A methionine lies among glutamates, aspartates and lysines on a helical face of the target, a PhoU domain-containing protein from Candidatus Bathyarchaeota archaeon. The binder is a nanobody, numbered sequentially along its chain rather than by an antibody scheme. Every structure here is predicted, and every outcome is computed from those models, not measured.

Target sequence: MTLSDLEDMPSIIKEMGEKALKMISLSITSLRTHDSQLAEKVAQMEKEVDEMYFDFLDKLIEKANITIKCAVSSILIVRYLERIADHATYICESIIYIVTGQKVILR

Starting nanobody: EVQLVESGGGLVQAGGSLRLSCVASGISFRYNTMAWYRQPPGNERDWVATIRLRKPEYADSVKGRFTVSRDNAKNTLYLQMNSLEPEDTATYYCWDDFYEIWGQGTLVTVSS

Co-folded model of the target and the binder:
């Protein structure tokens, strides 16, 4: 067993954070430039963050050697990251409405 | 240190098949939108196929002949190319949409 086998979960948290931050940045850019195609890209990234969230929960449930304190803290961290990504899509829904006149739900 | 490396290109007769691979190192692409592009000699890079999570999409020119897939355990993206024609001759590139990086390309030559 290598140390890399034991570090999947912190790596998923890091990747979720990177993706959520890029989504915020792109949503702000999309708002400033009225770029509905960029808003669509952010919506796709939110689906990717959702997949990461559920995969993290599945891996956590299957982990035999984790303390309850660590599990609860980990769940809260990934939940807040998912909520950040979710809020970026609210901005994108408004942008698409401004640009196209169509009210969409991207979440 | 983040790299995409394509392989599997070569010379093949029209009607033949090839399978291209794109191995990611320094990153996990499991959750990223990944794509294949191709650049015919003397032309611009054209979109070929995209895979978003588990949902593939294809350019009309390759639909039904090409299949994009990924193996997350091997951190590898694939392009299965069947019924190849001379117009499929190009350098094929792998693209990670999140990191916005290209591979080095692998040359596919389809002879008539």
């Amino acid at each position: 067993m290598t140390l890399s086998d034991l570090e999947d979960m912190p790596s998923i948290i890091k990747e979720m954070g990177e993706k959520a931050l890029k989504m915020i940045s792109l949503s702000i850019t999309s708002l400033r430039t009225h770029d509905s195609q960029l808003a669509e890209k952010v919506a796709q990234m939110e689906k990717e963050v959702d997949e990461m969230y559920f995969d993290f929960l599945d891996k956590l449930i299957e982990k035999a050697n984790i303390t309850i304190k660590c599990a609860v803290s980990s769940i809260l961290i990934v939940r807040y990251l998912e909520r950040i990504a979710d809020h970026a899509t609210y901005i994108c829904e408004s942008i698409i409405y401004i640009v196209t006149g169509q009210k969409v739900i991207l979440r | 240190e983040v790299q995409l490396v394509e392989s599997g290109g070569g010379l093949v007769q029209a009607g033949g098949s090839l399978r291209l691979s794109c191995v990611a190192s320094g990153i996990s692409f499991r959750y990223n939108t990944m794509a294949w592009y191709r650049q015919p000699p003397g032309n611009e890079r054209d979109w070929v196929a995209t895979i978003r999570l588990r949902k593939p999409e294809y350019a009309d020119s390759v639909k039904g002949r090409f299949t994009v897939s990924r193996d997350n355990a091997k951190n590898t993206l694939y392009l299965q190319m069947n019924s190849l024609e001379p117009e499929d001759t190009a350098t094929y590139y792998c693209w990670d949409d999140f990191y916005e990086i290209w591979g080095q390309g692998t040359l596919v030559t389809v002879s008539s």

Each candidate makes changes to the current lead, initially the starting nanobody, and is compared with it.

## Candidate 1

Problem: Binder S28, in CDR1, only grazes target E15. What does S28F do?

Solution: It underperforms in silico and is dropped. The model finds no reliable pose, so contacts cannot explain why.

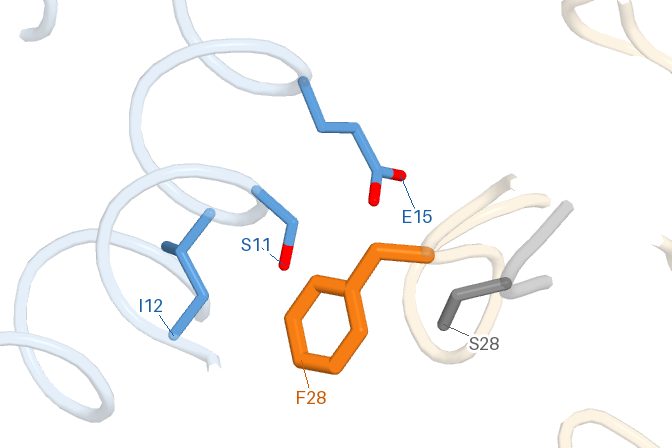
S28F near target S11, I12 and E15, with the old side chain gray, the new one orange and target residues blue. Dashes in these pictures mark polar contacts in a single prediction; some don't hold up in repeat predictions, and the text doesn't count them.

## Candidate 2

Problem: In CDR3, D97 forms a salt bridge with target K41. How does D97W fare?

Solution: The current lead outperforms it in silico and stays. The candidate's placement is uncertain; tryptophan cancels the charge and may be too bulky here.

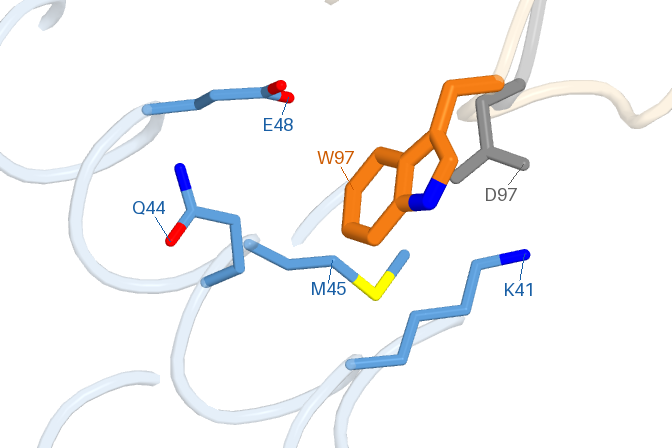
D97W beside target K41, Q44, M45 and E48.

## Candidate 3

Problem: S28 brushes target E15, and R52 in CDR2 rests against target Q44. What follows from pairing S28F with R52K?

Solution: The pair outperforms the start in silico and becomes the current lead. F28 lies against target S11, I12 and E15, plausibly burying more surface, while K52 still meets Q44. Since S28F alone did worse, its value seems to depend on R52K, which is not tested separately.

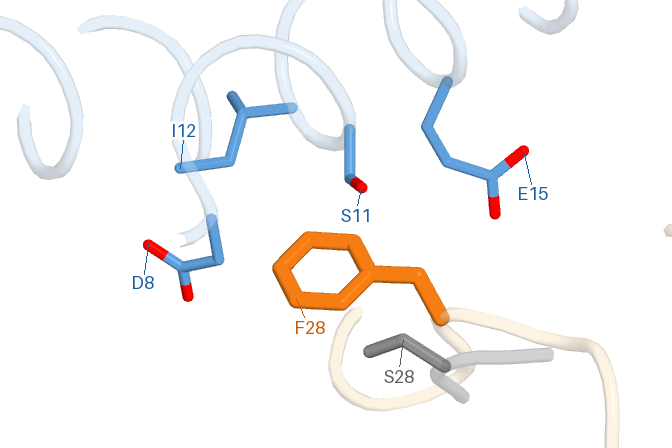
S28F with target D8, S11, I12 and E15.

## Candidate 4

Problem: R30 in CDR1 sits near the like charge of target K59, and Y99 in CDR3 hydrogen-bonds to target E15. How do R30K and Y99K compare?

Solution: Outperforming the current lead in silico, this candidate replaces it. K30 forms a salt bridge with target D55, and K99 pairs with target E15 and E18. The backbone of binder Y31 gains a hydrogen bond to target K19. Better charge matching probably helps, though neither change can be credited alone.

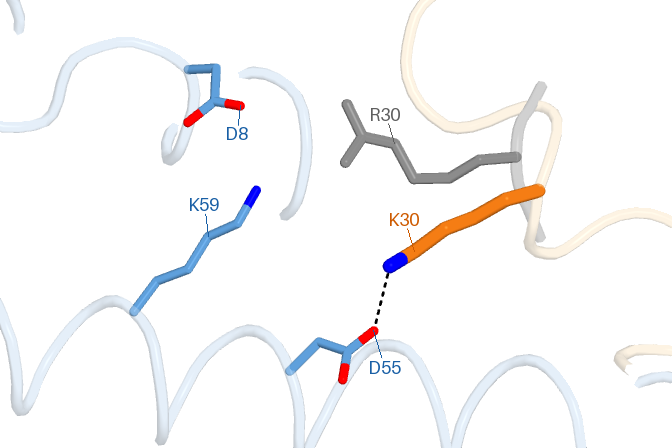
R30K among target D8, D55 and K59.

## Candidate 5

Problem: In CDR1, Y31 covers target E51, M52 and D55, hydrogen-bonding to D55 and, through its backbone, K19. T33 hydrogen-bonds to target E48. What happens with Y31N and T33N?

Solution: The candidate underperforms by a wide margin in silico and has no dependable pose. Losing the ring's packing or threonine's bonding geometry could be responsible.

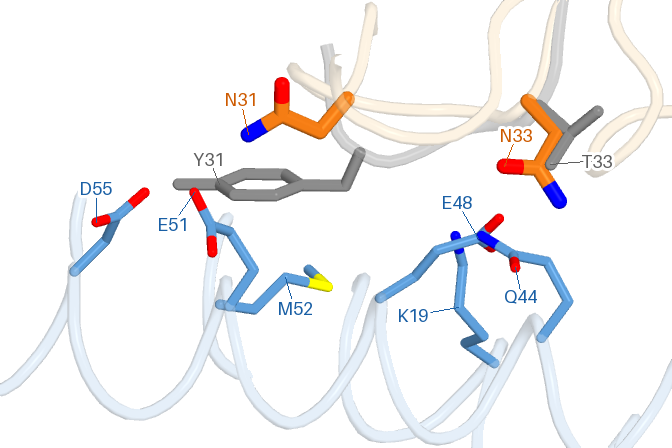
Y31N and T33N laid onto the earlier pose, near target E48, E51, M52 and D55.

## Candidate 6

Problem: R54 in CDR2 makes a salt bridge with target E51. What is the effect of R54Y?

Solution: In silico, it underperforms badly, and the model cannot place it with confidence. Neutral tyrosine cannot replace the ion pair, which suggests that the positive charge matters.

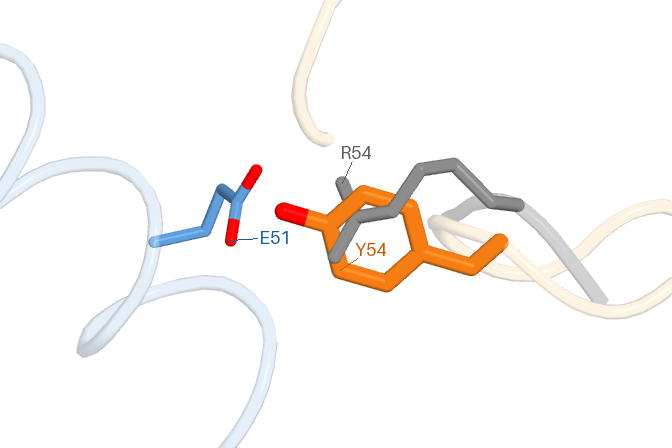
R54Y laid onto the earlier pose, beside target E51.

## Candidate 7

Problem: I27 in CDR1 scarcely reaches target S11, while L53 in CDR2 nestles against target K47, E48 and E51. How do I27A and L53Y fare?

Solution: The current lead far outperforms them in silico. No convincing pose emerges. Tyrosine may crowd the space leucine fits, or alanine may leave CDR1 less supported.

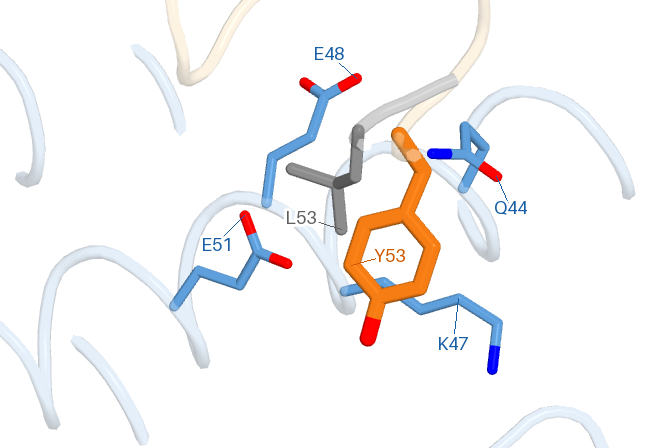
L53Y with target Q44, K47, E48 and E51.

## Candidate 8

Problem: F29 in CDR1 has no consistent contact with the target. What does F29L do?

Solution: It outperforms the current lead in silico and is carried forward. L29 makes no lasting contact either, but binder F28 gains a backbone hydrogen bond to target E15, while binder K99 loses its salt bridge there. The benefit is presumably indirect, perhaps through loop shape.

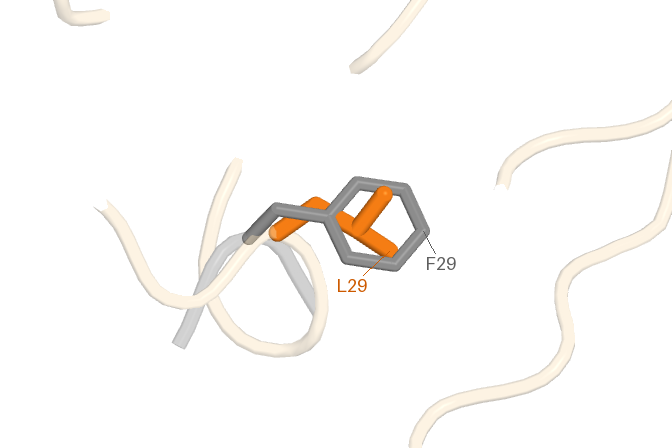
F29L, with no target residue close enough to be drawn.

## Candidate 9

Problem: Y31 lies over target E51, M52 and D55, and L53 against target K47, E48 and E51. What comes of Y31H with L53P?

Solution: The pair severely underperforms in silico, with no trustworthy pose. Histidine offers a smaller ring, and proline may distort CDR2.

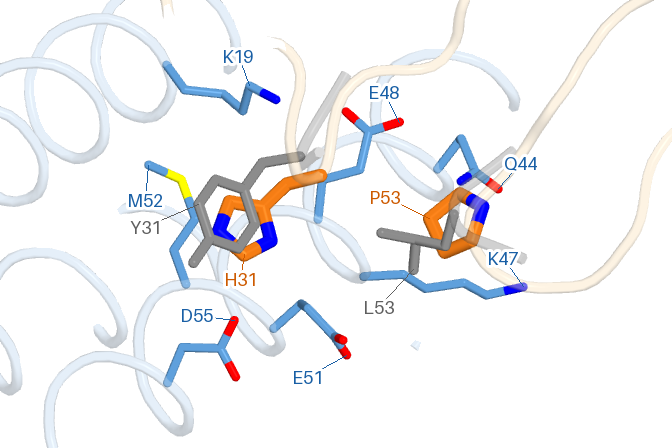
Y31H and L53P laid onto the earlier pose, near target K47, E48, E51, M52 and D55.

## Candidate 10

Problem: With Y31 and L53 flanking target E51, how do Y31V and L53T compare?

Solution: They underperform heavily in silico, leaving the placement unresolved. Both side chains are short and branch near the backbone, so they may not reach the helix.

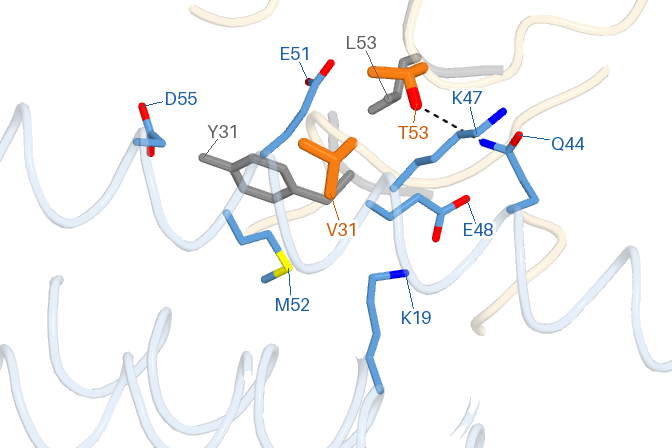
Y31V and L53T with target K47, E48, E51, M52 and D55.

## Candidate 11

Problem: K30 pairs with target D55, and K52 leans on target Q44. What happens with K30Y and K52N?

Solution: The current lead outperforms this candidate by far in silico. No pose is secure, but removing positive charges facing an acidic surface is a plausible cause.

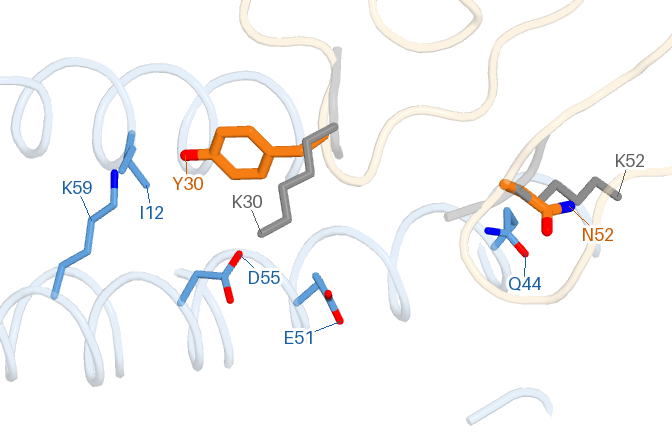
K30Y and K52N laid onto the earlier pose, near target Q44, D55 and K59.

## Candidate 12

Problem: Y31 contacts target M52 and the acidic E51 and D55. How does Y31R fare?

Solution: It underperforms sharply in silico and yields no reliable pose. Charge attraction apparently cannot substitute for a flat ring against methionine.

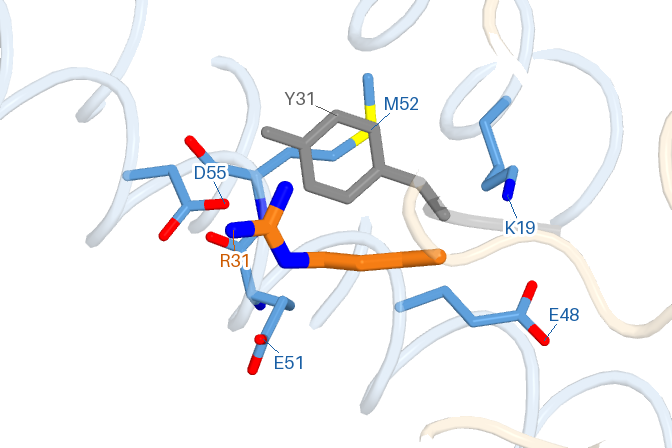
Y31R laid onto the earlier pose, beside target E51, M52 and D55.

## Candidate 13

Problem: D97 holds target K41 by a salt bridge and a backbone hydrogen bond. What does D97S do?

Solution: It roughly ties in silico, so the current lead stays. S97 keeps the backbone bond without the salt bridge. Binder N32 gains a hydrogen bond to target E15, and binder E100 loses its pairing with target K22. The charge at 97 seems dispensable, making bulk the likelier trouble with tryptophan.

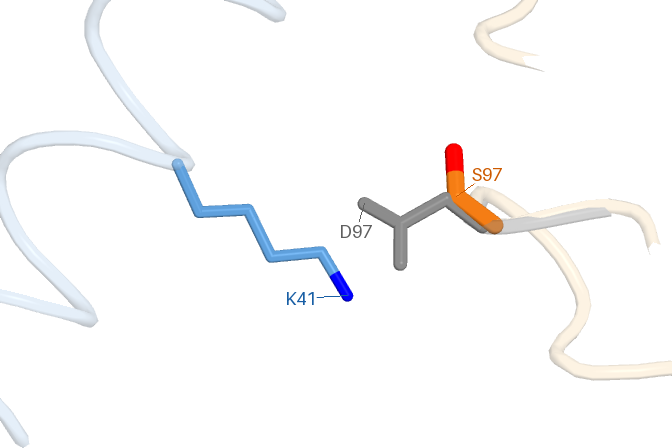
D97S beside target K41.

## Candidate 14

Problem: F28 covers target D8, S11, I12 and E15, and Y31 covers target E51, M52 and D55. What follows from F28W with Y31S?

Solution: In silico, the pair greatly underperforms. W28 touches target I12 and K59, while S31 retains only M52 and the backbone bond to K19. Binder K99 regains target E15, but binder D97 loses its backbone bond to target K41, and E100 its salt bridge there. Lost packing at either changed position could explain the decline.

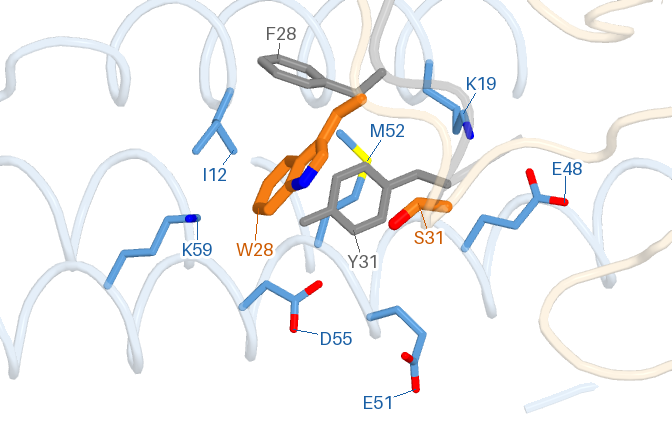
F28W and Y31S with target I12, K19, M52 and K59.

## Candidate 15

Problem: Y31 rests on target E51 and M52 and hydrogen-bonds to D55. What is the effect of Y31K?

Solution: This candidate underperforms steeply in silico, without a settled pose. Like arginine, flexible lysine probably cannot reproduce the ring's fit.

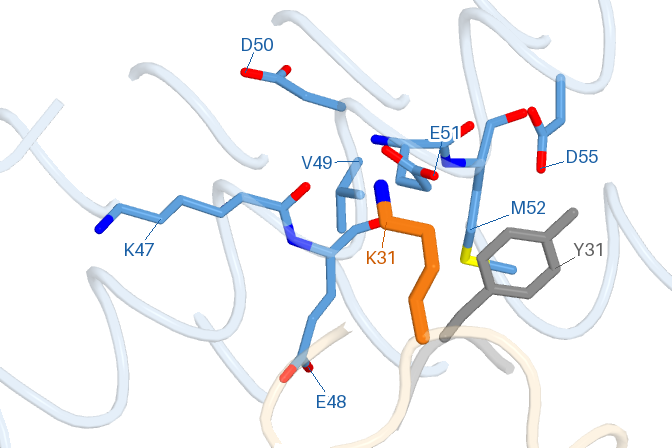
Y31K laid onto the earlier pose, near target E48, E51, M52 and D55.

## Candidate 16

Problem: F28 spans target D8, S11, I12 and E15, and N32 in CDR1 hydrogen-bonds to target K19. How do F28M and N32R fare?

Solution: The current lead outperforms them in silico. M28 keeps phenylalanine's contacts except D8. R32 pairs with target E15 but sits near the positive K19. Binder K99 and E100 lose their salt bridges to target E18 and K22, respectively. Repulsion and reduced packing may both contribute.

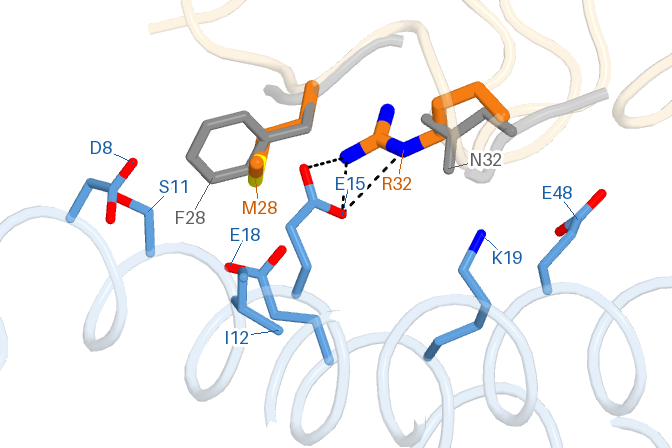
F28M and N32R with target D8, I12, E15 and K19.

## What the target asks of a binder

The best design is candidate 8, carrying S28F, F29L, R30K, R52K and Y99K. It far outperforms the start in silico, though its predicted interface is only moderately confident.

Final nanobody: EVQLVESGGGLVQAGGSLRLSCVASGIFLKYNTMAWYRQPPGNERDWVATIKLRKPEYADSVKGRFTVSRDNAKNTLYLQMNSLEPEDTATYYCWDDFKEIWGQGTLVTVSS

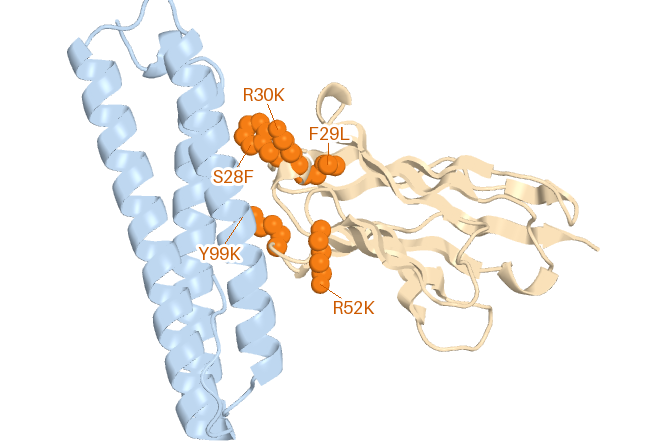
The final complex, with the target pale blue, the binder pale orange and side chains that differ from the start as orange spheres.

The predictions favor hydrophobic packing surrounded by matched charges. Binder Y31 appears central, laying its ring on target M52 and hydrogen-bonding to D55; every candidate replacing it does far worse. Binder L53 fits against target K47, E48 and E51, although it is only ever changed alongside another residue. F28, accompanied by K52, covers the patch around target I12, and leucine is preferred to phenylalanine at neighboring position 29.

Around these, the models favor positive binder residues K30, R54 and K99 facing target D55, E51 and E18. Binder N32 and T33 supply hydrogen bonds to target K19 and E48. F98 lies against target K22 and M45, and E100 pairs with target K22 and K41, though neither binder position is varied. Position 97 accepts aspartate or serine.

The predictions argue against replacing Y31, neutralizing R54 or putting tryptophan at 97 and, less firmly, against reshaping L53 or bringing a positive charge close to target K19.